User: The site on this Eubacteriales [ribosomal protein bS18]-alanine N-acetyltransferase mixes acidic, basic and hydrophobic side chains across strands and loops. How can an antibody Fv cover the greasy parts while satisfying the charges?

Target: MTACEIRLMKEEDVPQVAAIEREAISPPWSEQSFLESLVLPHTLFLVAETEGEISGYCCCYRSLEEGEITNVAVRRKLRGRGIGEALLRELFRIGASEGIEAYTLEVRVSNETAIRLYGKLGFESAGIRKNFYEKPREDACIMWKR

Starting Fv: VH: QVQLQESGPGLVKPSETLSLTCTVSGFSGPINIIHWVRQAPGKGLEWLGVIRLNGITDYNTPFTSRLTISVDTSKNQFSLKLSSVTAADTAVYYCARFSYISLDHWGQGTLVTVSS VL: EIVLTQSPDFQSVTPKEKVTITCRASQSVNKVLHWYQQKPDQSPKLLIKHASILESGIPSRFSGSGSGTDFTLTINSLEAEDAATYYCQQMWYEPPTFGQGTKLEIK

A model of the two together, with the target as the first chain:
């Protein structure tokens, strides 16, 4: 297995990113939404590239010294290989160089695998948003890394 | 330093829409997460809602059918609209910056009176 | 919705006294409980965040403690400028909620 490369997202990546988003997220962002967000000065969008193909991505919005992680997704057939962890660790490295000191995210309370990964990366539970998710309706756990 | 300033009409007629703007300024500012809170005269504080950086909104339950919060991220400018107002909506309206899971900076507030 | 009940509602206090204000949550809010000071005709000002962390620029006579459902704000040696209304706020659950307030006046 060729090691994946983590890098900033480019416009040319958006078709593959949107395809991953459609399989992983409900409701998914459109390609246009990714394109519009990608050019904003406060975004840190990363991709994992494996053998010329996009394996996963993450999206972070910066607010002063904090980052809000809104999307972390890995192509279904490539999950369980540490790609999500690699994306987030590189995000934290780049974020630190840009002055980001803390991160927040939301995750379905039922998503034990993701919650465990975030805990490993230093996130702690910071709150509950009732009925935050749809399809199916579910509470979100808010998590915070300092 | 970060500064928040609410603005809008001081008087709104019943059944009309209350419309407010919160401008975040001070220095070259990144995008902020802004919460809206109000306080009826002589009463306590009531949370209204928030819009996240990705555009997702969360509204306090009593306001879900009447409240719209929006943001222009290029201007760091936030808007609140509350439709079908009554005298019960008379309050000082605040915007407040969300940081480190707390509200660390508040605007000065703007009084909105709902009266015929 | 999480109800926060403060005690007392009102207290008339003498300068240099120790003042204790309590906030009880209807269910656990972990440590995500904040304290604000509001002087007449002013906006709220964050004093204590996450139960016990003093906000920058706030005098050390203010302190906070607690976890779960029971929280305390303490002013160790009251000064005249501390006359204000104090609110607790939880942000563990959405919607965030505030206590009803505790008004401190100087005798």
């Amino acid at each position: 297995m060729t090691a994946c490369e983590i890098r900033l997202m480019k416009e040319e990546d958006v078709p593959q990113v949107a395809a991953i988003e459609r399989e992983a997220i409900s409701p998914p962002w459109s390609e246009q939404s990714f394109l519009e967000s990608l050019v904003l000065p406060h975004t840190l969008f990363l991709v994992a590239e494996t053998e010329g193909e996009i394996s996963g991505y993450c999206c972070c919005y910066r607010s002063l010294e904090e980052g809000e992680i809104t999307n972390v997704a890995v192509r279904r057939k490539l999950r369980g290989r540490g790609i999500g962890e690699a994306l987030l660790r590189e995000l934290f490295r780049i974020g630190a160089s840009e002055g980001i000191e803390a991160y927040t995210l939301e995750v379905r309370v039922s998503n034990e695998t993701a919650i465990r990964l975030y805990g490993k990366l230093g996130f702690e539970s910071a709150g509950i948003r009732k009925n935050f998710y749809e399809k199916p309706r579910e509470d979100a756990c808010i998590m915070w890394k300092r | 330093q970060v500064q928040l300033q609410e603005s809008g009409p001081g008087l709104v007629k019943p059944s009309e829409t209350l419309s407010l703007t919160c401008t975040v300024s001070g220095f070259s500012g990144p995008i902020n997460i802004i919460h809206w809170v109000r306080q009826a005269p002589g009463k306590g504080l009531e949370w209204l809602g928030v819009i996240r950086l990705n555009g997702i909104t969360d509204y306090n339950t009593p306001f879900t059918s009447r409240l719209t919060i929006s943001v222009d991220t290029s201007k760091n400018q936030f808007s609140l609209k509350l439709s079908s107002v009554t005298a019960a909506d008379t309050a000082v309206y605040y915007c407040a910056r969300f940081s480190y899971i707390s509200l660390d900076h508040w605007g000065q507030g703007t009084l909105v009176t709902v009266s015929s | 919705e999480i109800v926060l009940t403060q005690s007392p509602d009102f207290q008339s206090v003498t300068p240099k006294e120790k003042v204790t204000i309590t906030c009880r949550a209807s269910q656990s809010v972990n440590k995500v409980l904040h304290w604000y000071q509001q002087k007449p005709d002013q906006s709220p000002k964050l004093l204590i965040k996450h139960a016990s962390i003093l906000e920058s620029g706030i005098p050390s006579r203010f302190s906070g403690s607690g976890s779960g459902t029971d929280f305390t704000l303490t002013i160790n040696s009251l000064e005249a400028e501390d006359a204000a209304t104090y609110y607790c706020q939880q942000m563990w659950y959405e919607p965030p909620t505030f206590g009803q307030g505790t008004k401190l006046e100087i005798k």

Expert: It needs close packing, plus partners for any polar groups it shields from water. All structures and binding effects here come from computation rather than measurement. Numbering is sequential along each chain; antibody residues are marked VH or VL, and unmarked residues are the target's.

User: VH Ile31, in CDR-H1, rests against His42 and hydrogen-bonds through its backbone to Ser63. What does VH Ile31 to Leu do to binding?

Expert: It greatly weakens predicted binding, and no reliable bound arrangement emerges. Leucine is just as large and similarly hydrophobic, so isoleucine's branching near the backbone may be what matters.

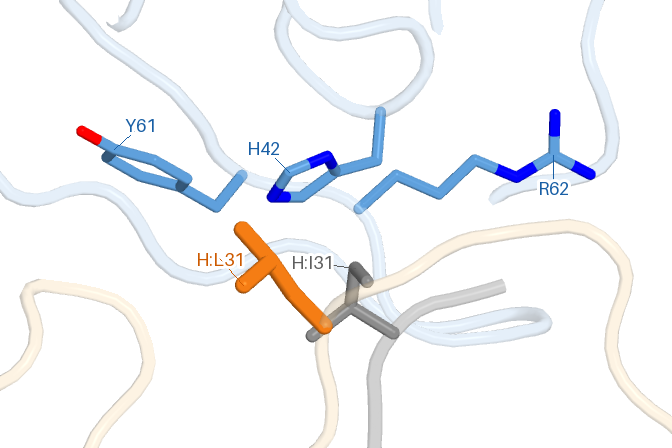
VH Ile31 to Leu, overlaid on the parent pose near His42, Tyr61 and Arg62, with the old side chain gray, the new one orange and target residues blue. The close-ups each come from a single predicted structure, whose polar contacts are dashed; the discussion ignores those that don't recur across predictions.

User: How would you describe the impact of VH Ile31 to Lys, at the same spot beside His42 and Ser63?

Expert: Strongly negative, by prediction. Again the complex is too uncertain to read, though lysine also lacks isoleucine's branched shape. The starting Fv remains the parent sequence.

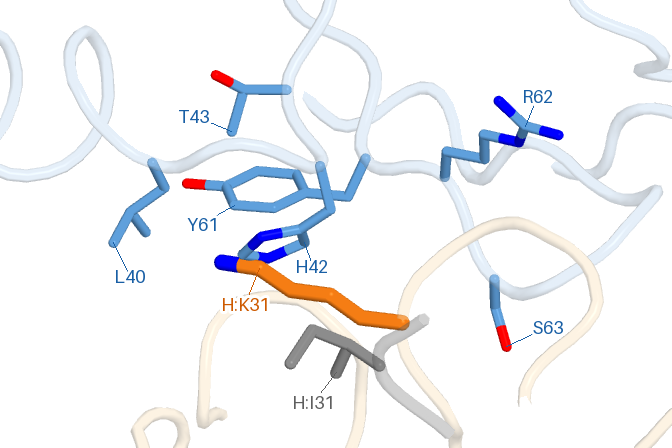
VH Ile31 to Lys, overlaid on the parent pose near His42, Tyr61 and Ser63.

User: VL Trp92, in CDR-L3, lies along Ser125 through Ile128 and pairs its backbone with that of Ile128. True or false: VL Trp92 to Pro binds less tightly than the parent sequence.

Expert: True, it is predicted to bind far less tightly, with no dependable placement. Proline has neither the broad aromatic ring nor a backbone NH, so both packing and strand pairing could suffer.

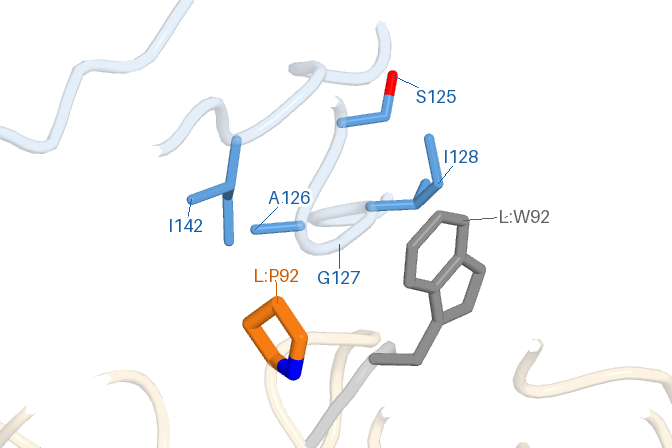
VL Trp92 to Pro, overlaid on the parent pose beside Ser125 through Ile128.

User: VH Pro30, in CDR-H1, touches Ser63 and Leu64, while VH Ser99, in CDR-H3, hydrogen-bonds to Glu66. What do VH Pro30 to Phe and VH Ser99 to Gly do together?

Expert: They strengthen predicted binding, and this variant becomes the parent sequence. The phenylalanine meets Pro41 and His42, with a backbone hydrogen bond to Ser63, while the glycine only grazes Glu66 and Trp144. VH Asn32 also engages Ser63, though VH Tyr100 loses some packing. The ring may cover the target loop better, but this variant cannot separate the two changes.

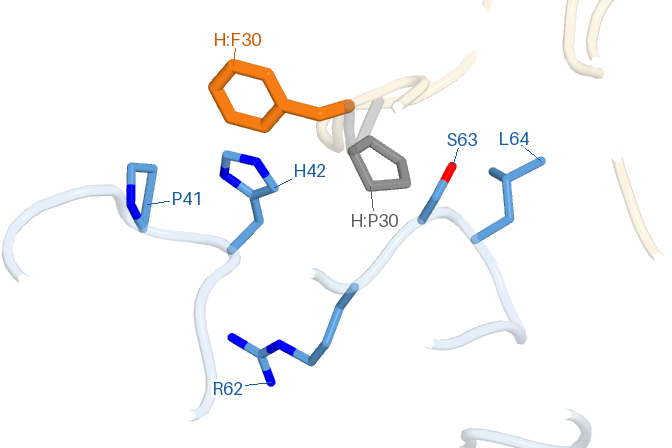
VH Pro30 to Phe, with Pro41, His42, Ser63 and Leu64.

User: VL Ile53, in CDR-L2, hardly reaches Arg146. How would you describe the impact of VL Ile53 to Glu?

Expert: Positive, the predictions suggest, and it joins the parent sequence. The glutamate forms a salt bridge with Arg146, probably offering that positive charge a partner that a hydrocarbon cannot supply.

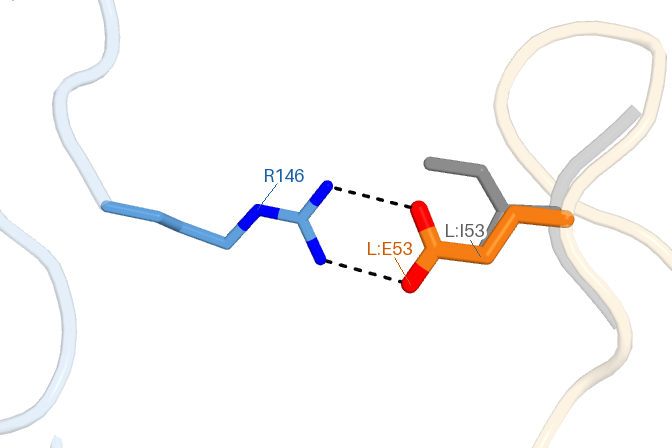
VL Ile53 to Glu, with Arg146.

User: VH Gly99 just brushes Glu66 and Trp144. True or false: VH Gly99 to Ile loosens binding.

Expert: True, modelled binding is far weaker. The isoleucine contacts Leu64 and Glu66, but VH Arg97 loses its salt bridge to Glu66 and its hydrogen bond to the Ser63 backbone, and VH Val2 leaves Leu64. The added bulk seems to displace its neighbours.

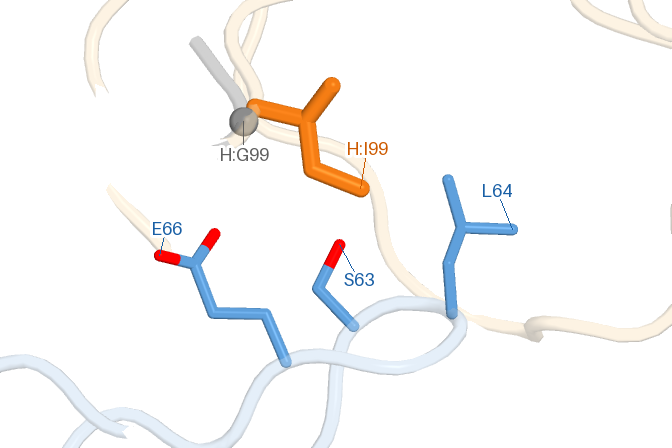
VH Gly99 to Ile, with Ser63, Leu64 and Glu66.

User: VH Asn54, in CDR-H2, makes no lasting contact with the target. What does VH Asn54 to His do?

Expert: It strengthens computed binding and is carried into the parent sequence. The histidine settles against Trp29 and Tyr61, and VH Arg52 gains contact with Phe132. The larger ring probably reaches an aromatic patch that asparagine leaves uncovered.

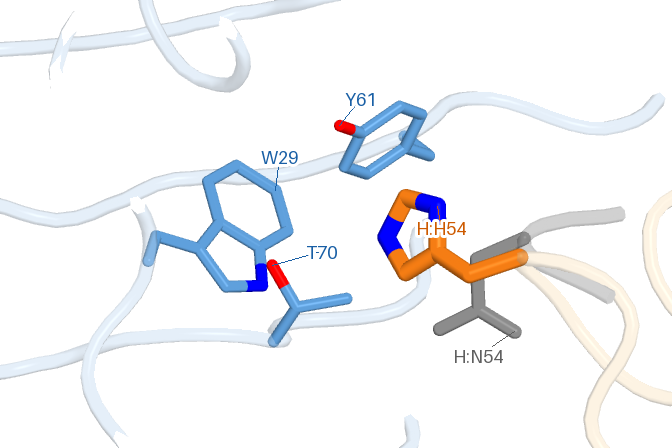
VH Asn54 to His, with Trp29, Tyr61 and Thr70.

User: How would you describe the impact of VH Gly99 to Ser, restoring the starting residue where glycine skims Glu66 and Trp144?

Expert: Negative, by prediction. Serine regains its hydrogen bond to Glu66, yet as with isoleucine, VH Val2 loses Leu64 and VH Arg97 loses the Ser63 backbone. This isolates a benefit of glycine in the current parent sequence, and suggests that even a small side chain disturbs the fit.

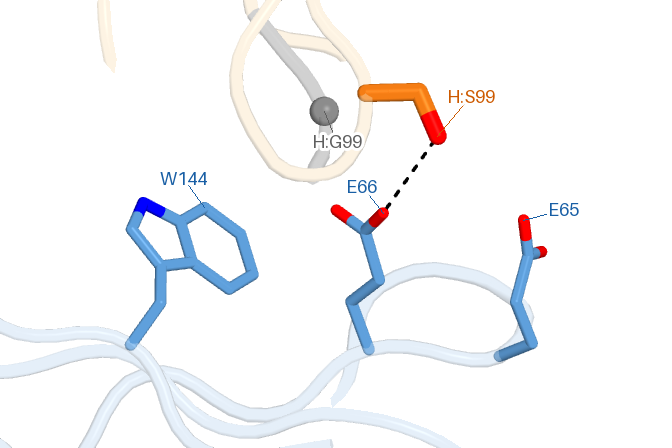
VH Gly99 to Ser, with Glu65, Glu66 and Trp144.

User: VH Tyr100, in CDR-H3, leans on Trp144 and Arg146, hydrogen-bonding to Arg146 and, through its backbone, to Glu66. True or false: VH Tyr100 to Phe binds less tightly.

Expert: False; predicted binding is roughly equal, so the parent sequence stands. Phenylalanine keeps the backbone bond and shifts onto Glu65, Glu66 and Ala102. The hydroxyl appears dispensable.

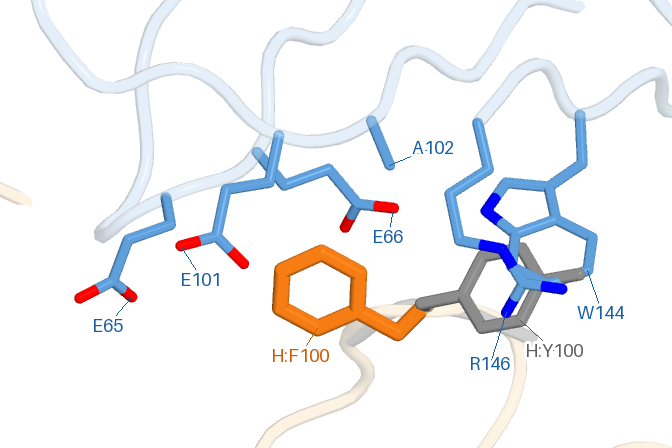
VH Tyr100 to Phe, with Glu65, Glu66, Ala102, Trp144 and Arg146.

User: VH Ile33, in CDR-H1, has only glancing contact with Glu68. What does VH Ile33 to Lys do?

Expert: Nothing notable; computed binding holds steady. Lysine forms a salt bridge with Glu68, but the cost of stripping water from both charges, along with packing lost elsewhere, may cancel the gain.

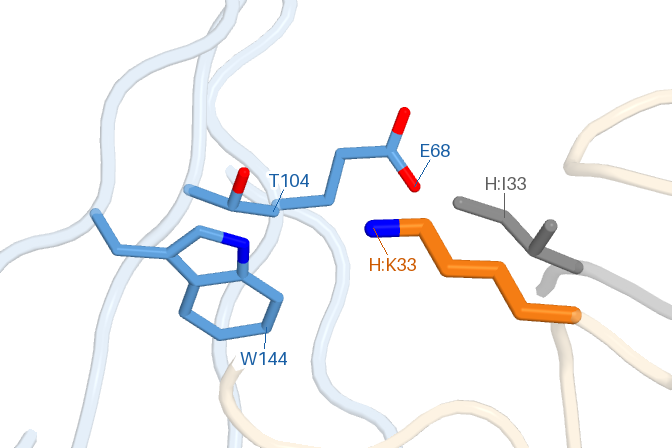
VH Ile33 to Lys, with Glu68, Thr104 and Trp144.

User: VL Val32, in CDR-L1, sits against Ala126. How would you describe the impact of VL Val32 to Trp?

Expert: Strongly negative in the predictions. Tryptophan spreads over Glu124, Ser125, Ala126 and Trp144, while VH Phe98 loses Trp144 and VH Ile101 loses Ala126. The big ring probably competes with CDR-H3 for the same surface.

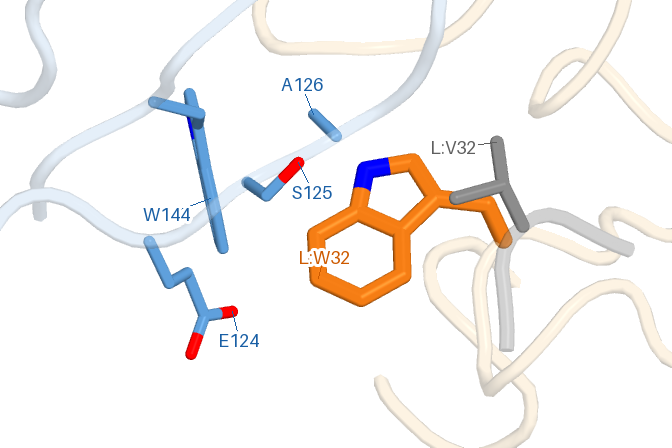
VL Val32 to Trp, with Glu124, Ser125, Ala126 and Trp144.

User: VH His105, in CDR-H3, scarcely meets Leu64. True or false: VH His105 to Trp weakens binding.

Expert: False; expected binding is about the same. The tryptophan finds no consistent partner, suggesting a peripheral position. VH Arg97 loses its bond to the Ser63 backbone here too, so that loss alone is unlikely to explain the results at VH position 99.

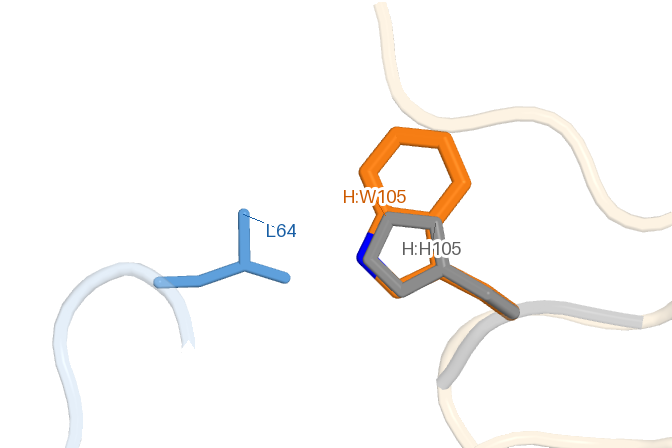
VH His105 to Trp, with Leu64.

User: VH His54 lies against Trp29 and Tyr61. What does VH His54 to Arg do?

Expert: Predicted binding holds steady, and histidine stays. Arginine keeps Trp29 and trades the Tyr61 contact for a hydrogen bond to Asn71. Both residues have flat groups that can lie on an aromatic ring, so reaching Trp29 may be their shared advantage.

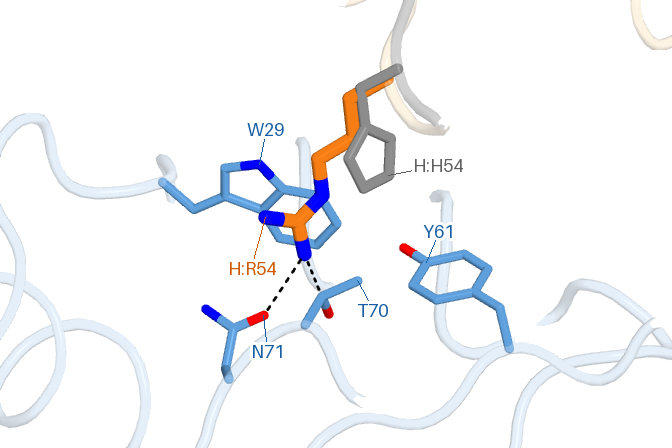
VH His54 to Arg, with Trp29, Tyr61 and Asn71.

User: Back to VH Tyr100, which contacts Glu66, Trp144 and Arg146. How would you describe the impact of VH Tyr100 to Asp?

Expert: Negligible, as modelled. Aspartate brings a like charge near Glu66, yet keeps the backbone bond to it and still touches Trp144. Tyrosine, phenylalanine and aspartate all make that bond, which may explain the tolerance.

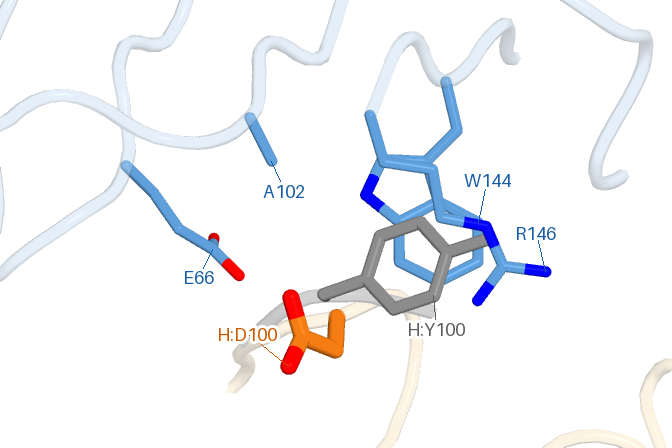
VH Tyr100 to Asp, with Glu66, Trp144 and Arg146.

User: True or false: VH Ile33 to Arg, replacing that faint contact with Glu68, binds less tightly than the parent sequence.

Expert: False; computed binding is roughly equal. Arginine forms a salt bridge with Glu68 and touches Trp144, while VH Arg52 loses Phe132. As with lysine, the charge pair seems only to repay its costs.

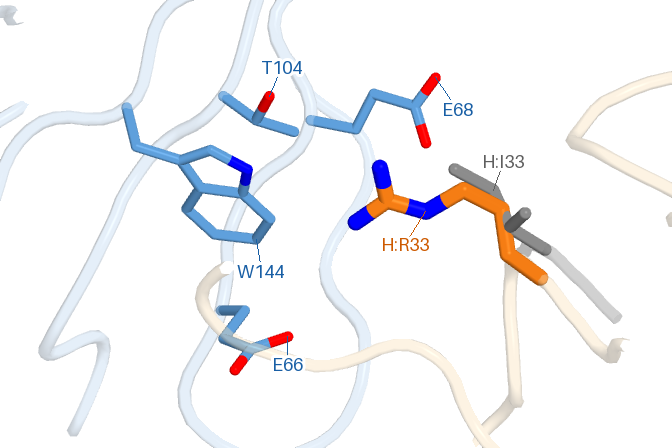
VH Ile33 to Arg, with Glu66, Glu68 and Trp144.

User: VL His50, in CDR-L2, lightly brushes Glu124. What does VL His50 to Lys do?

Expert: Nothing notable is predicted. Lysine gains a salt bridge with Glu124 but also approaches the positive Arg146, so attraction and repulsion may balance.

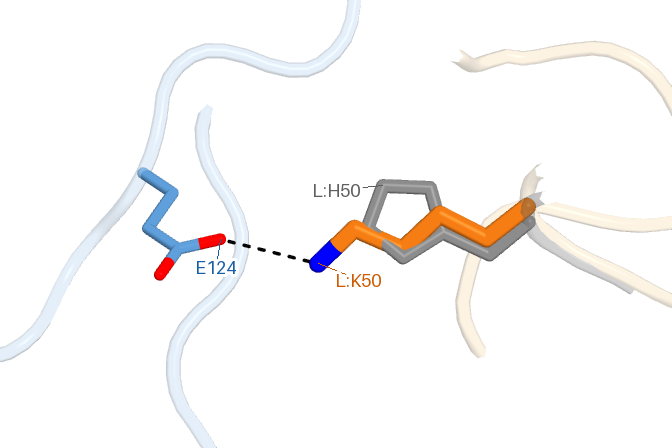
VL His50 to Lys, with Glu124.

User: VH Leu53, in CDR-H2, nestles against Tyr61 and Glu68. How would you describe the impact of VH Leu53 to Asp?

Expert: Strongly negative, by prediction, leaving no trustworthy structure to inspect. Aspartate plausibly gives up hydrophobic contact with Tyr61 while putting a negative charge beside Glu68.

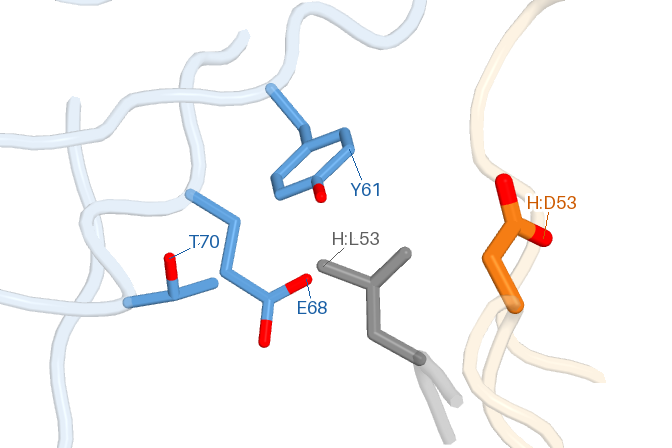
VH Leu53 to Asp, with Tyr61, Glu68 and Thr70.

User: Which variant ranks best overall?

Expert: The one combining VH Pro30 to Phe, VH Asn54 to His, VH Ser99 to Gly and VL Ile53 to Glu. It is predicted to bind far better than the starting Fv, with a confidently modelled interface.

Final Fv: VH: QVQLQESGPGLVKPSETLSLTCTVSGFSGFINIIHWVRQAPGKGLEWLGVIRLHGITDYNTPFTSRLTISVDTSKNQFSLKLSSVTAADTAVYYCARFGYISLDHWGQGTLVTVSS VL: EIVLTQSPDFQSVTPKEKVTITCRASQSVNKVLHWYQQKPDQSPKLLIKHASELESGIPSRFSGSGSGTDFTLTINSLEAEDAATYYCQQMWYEPPTFGQGTKLEIK

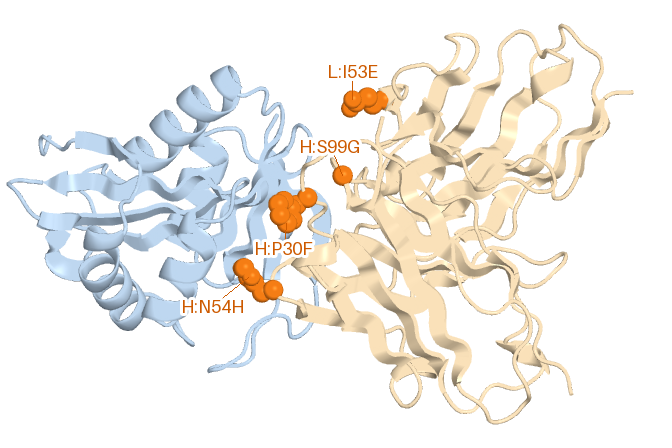
The whole final complex, with the target pale blue, the Fv pale orange and side chains that differ from the start as orange spheres.

User: So what does this target want from a binder?

Expert: The predictions favor hydrophobic anchors: VL Trp92 along the strand from Ser125 to Ile128, and VH Leu53 against Tyr61. They favor histidine or arginine at VH position 54 to reach Trp29, glutamate at VL position 53 to pair with Arg146, and glycine at VH position 99, apparently to let its neighbours settle around Ser63, Leu64 and Glu66. VH Phe30 covers Pro41 and His42, though its own contribution is never isolated. VH Ile31 matters in the starting Fv, even though it is not among the final contacts.

VH position 100 accepts quite different side chains while keeping its backbone bond, and added salt bridges to Glu68 or Glu124 bring no predicted gain. The predictions argue against leucine or lysine at VH position 31, proline at VL position 92, aspartate at VH position 53, and extra bulk at VH position 99 or VL position 32, where new contacts come at the expense of existing ones.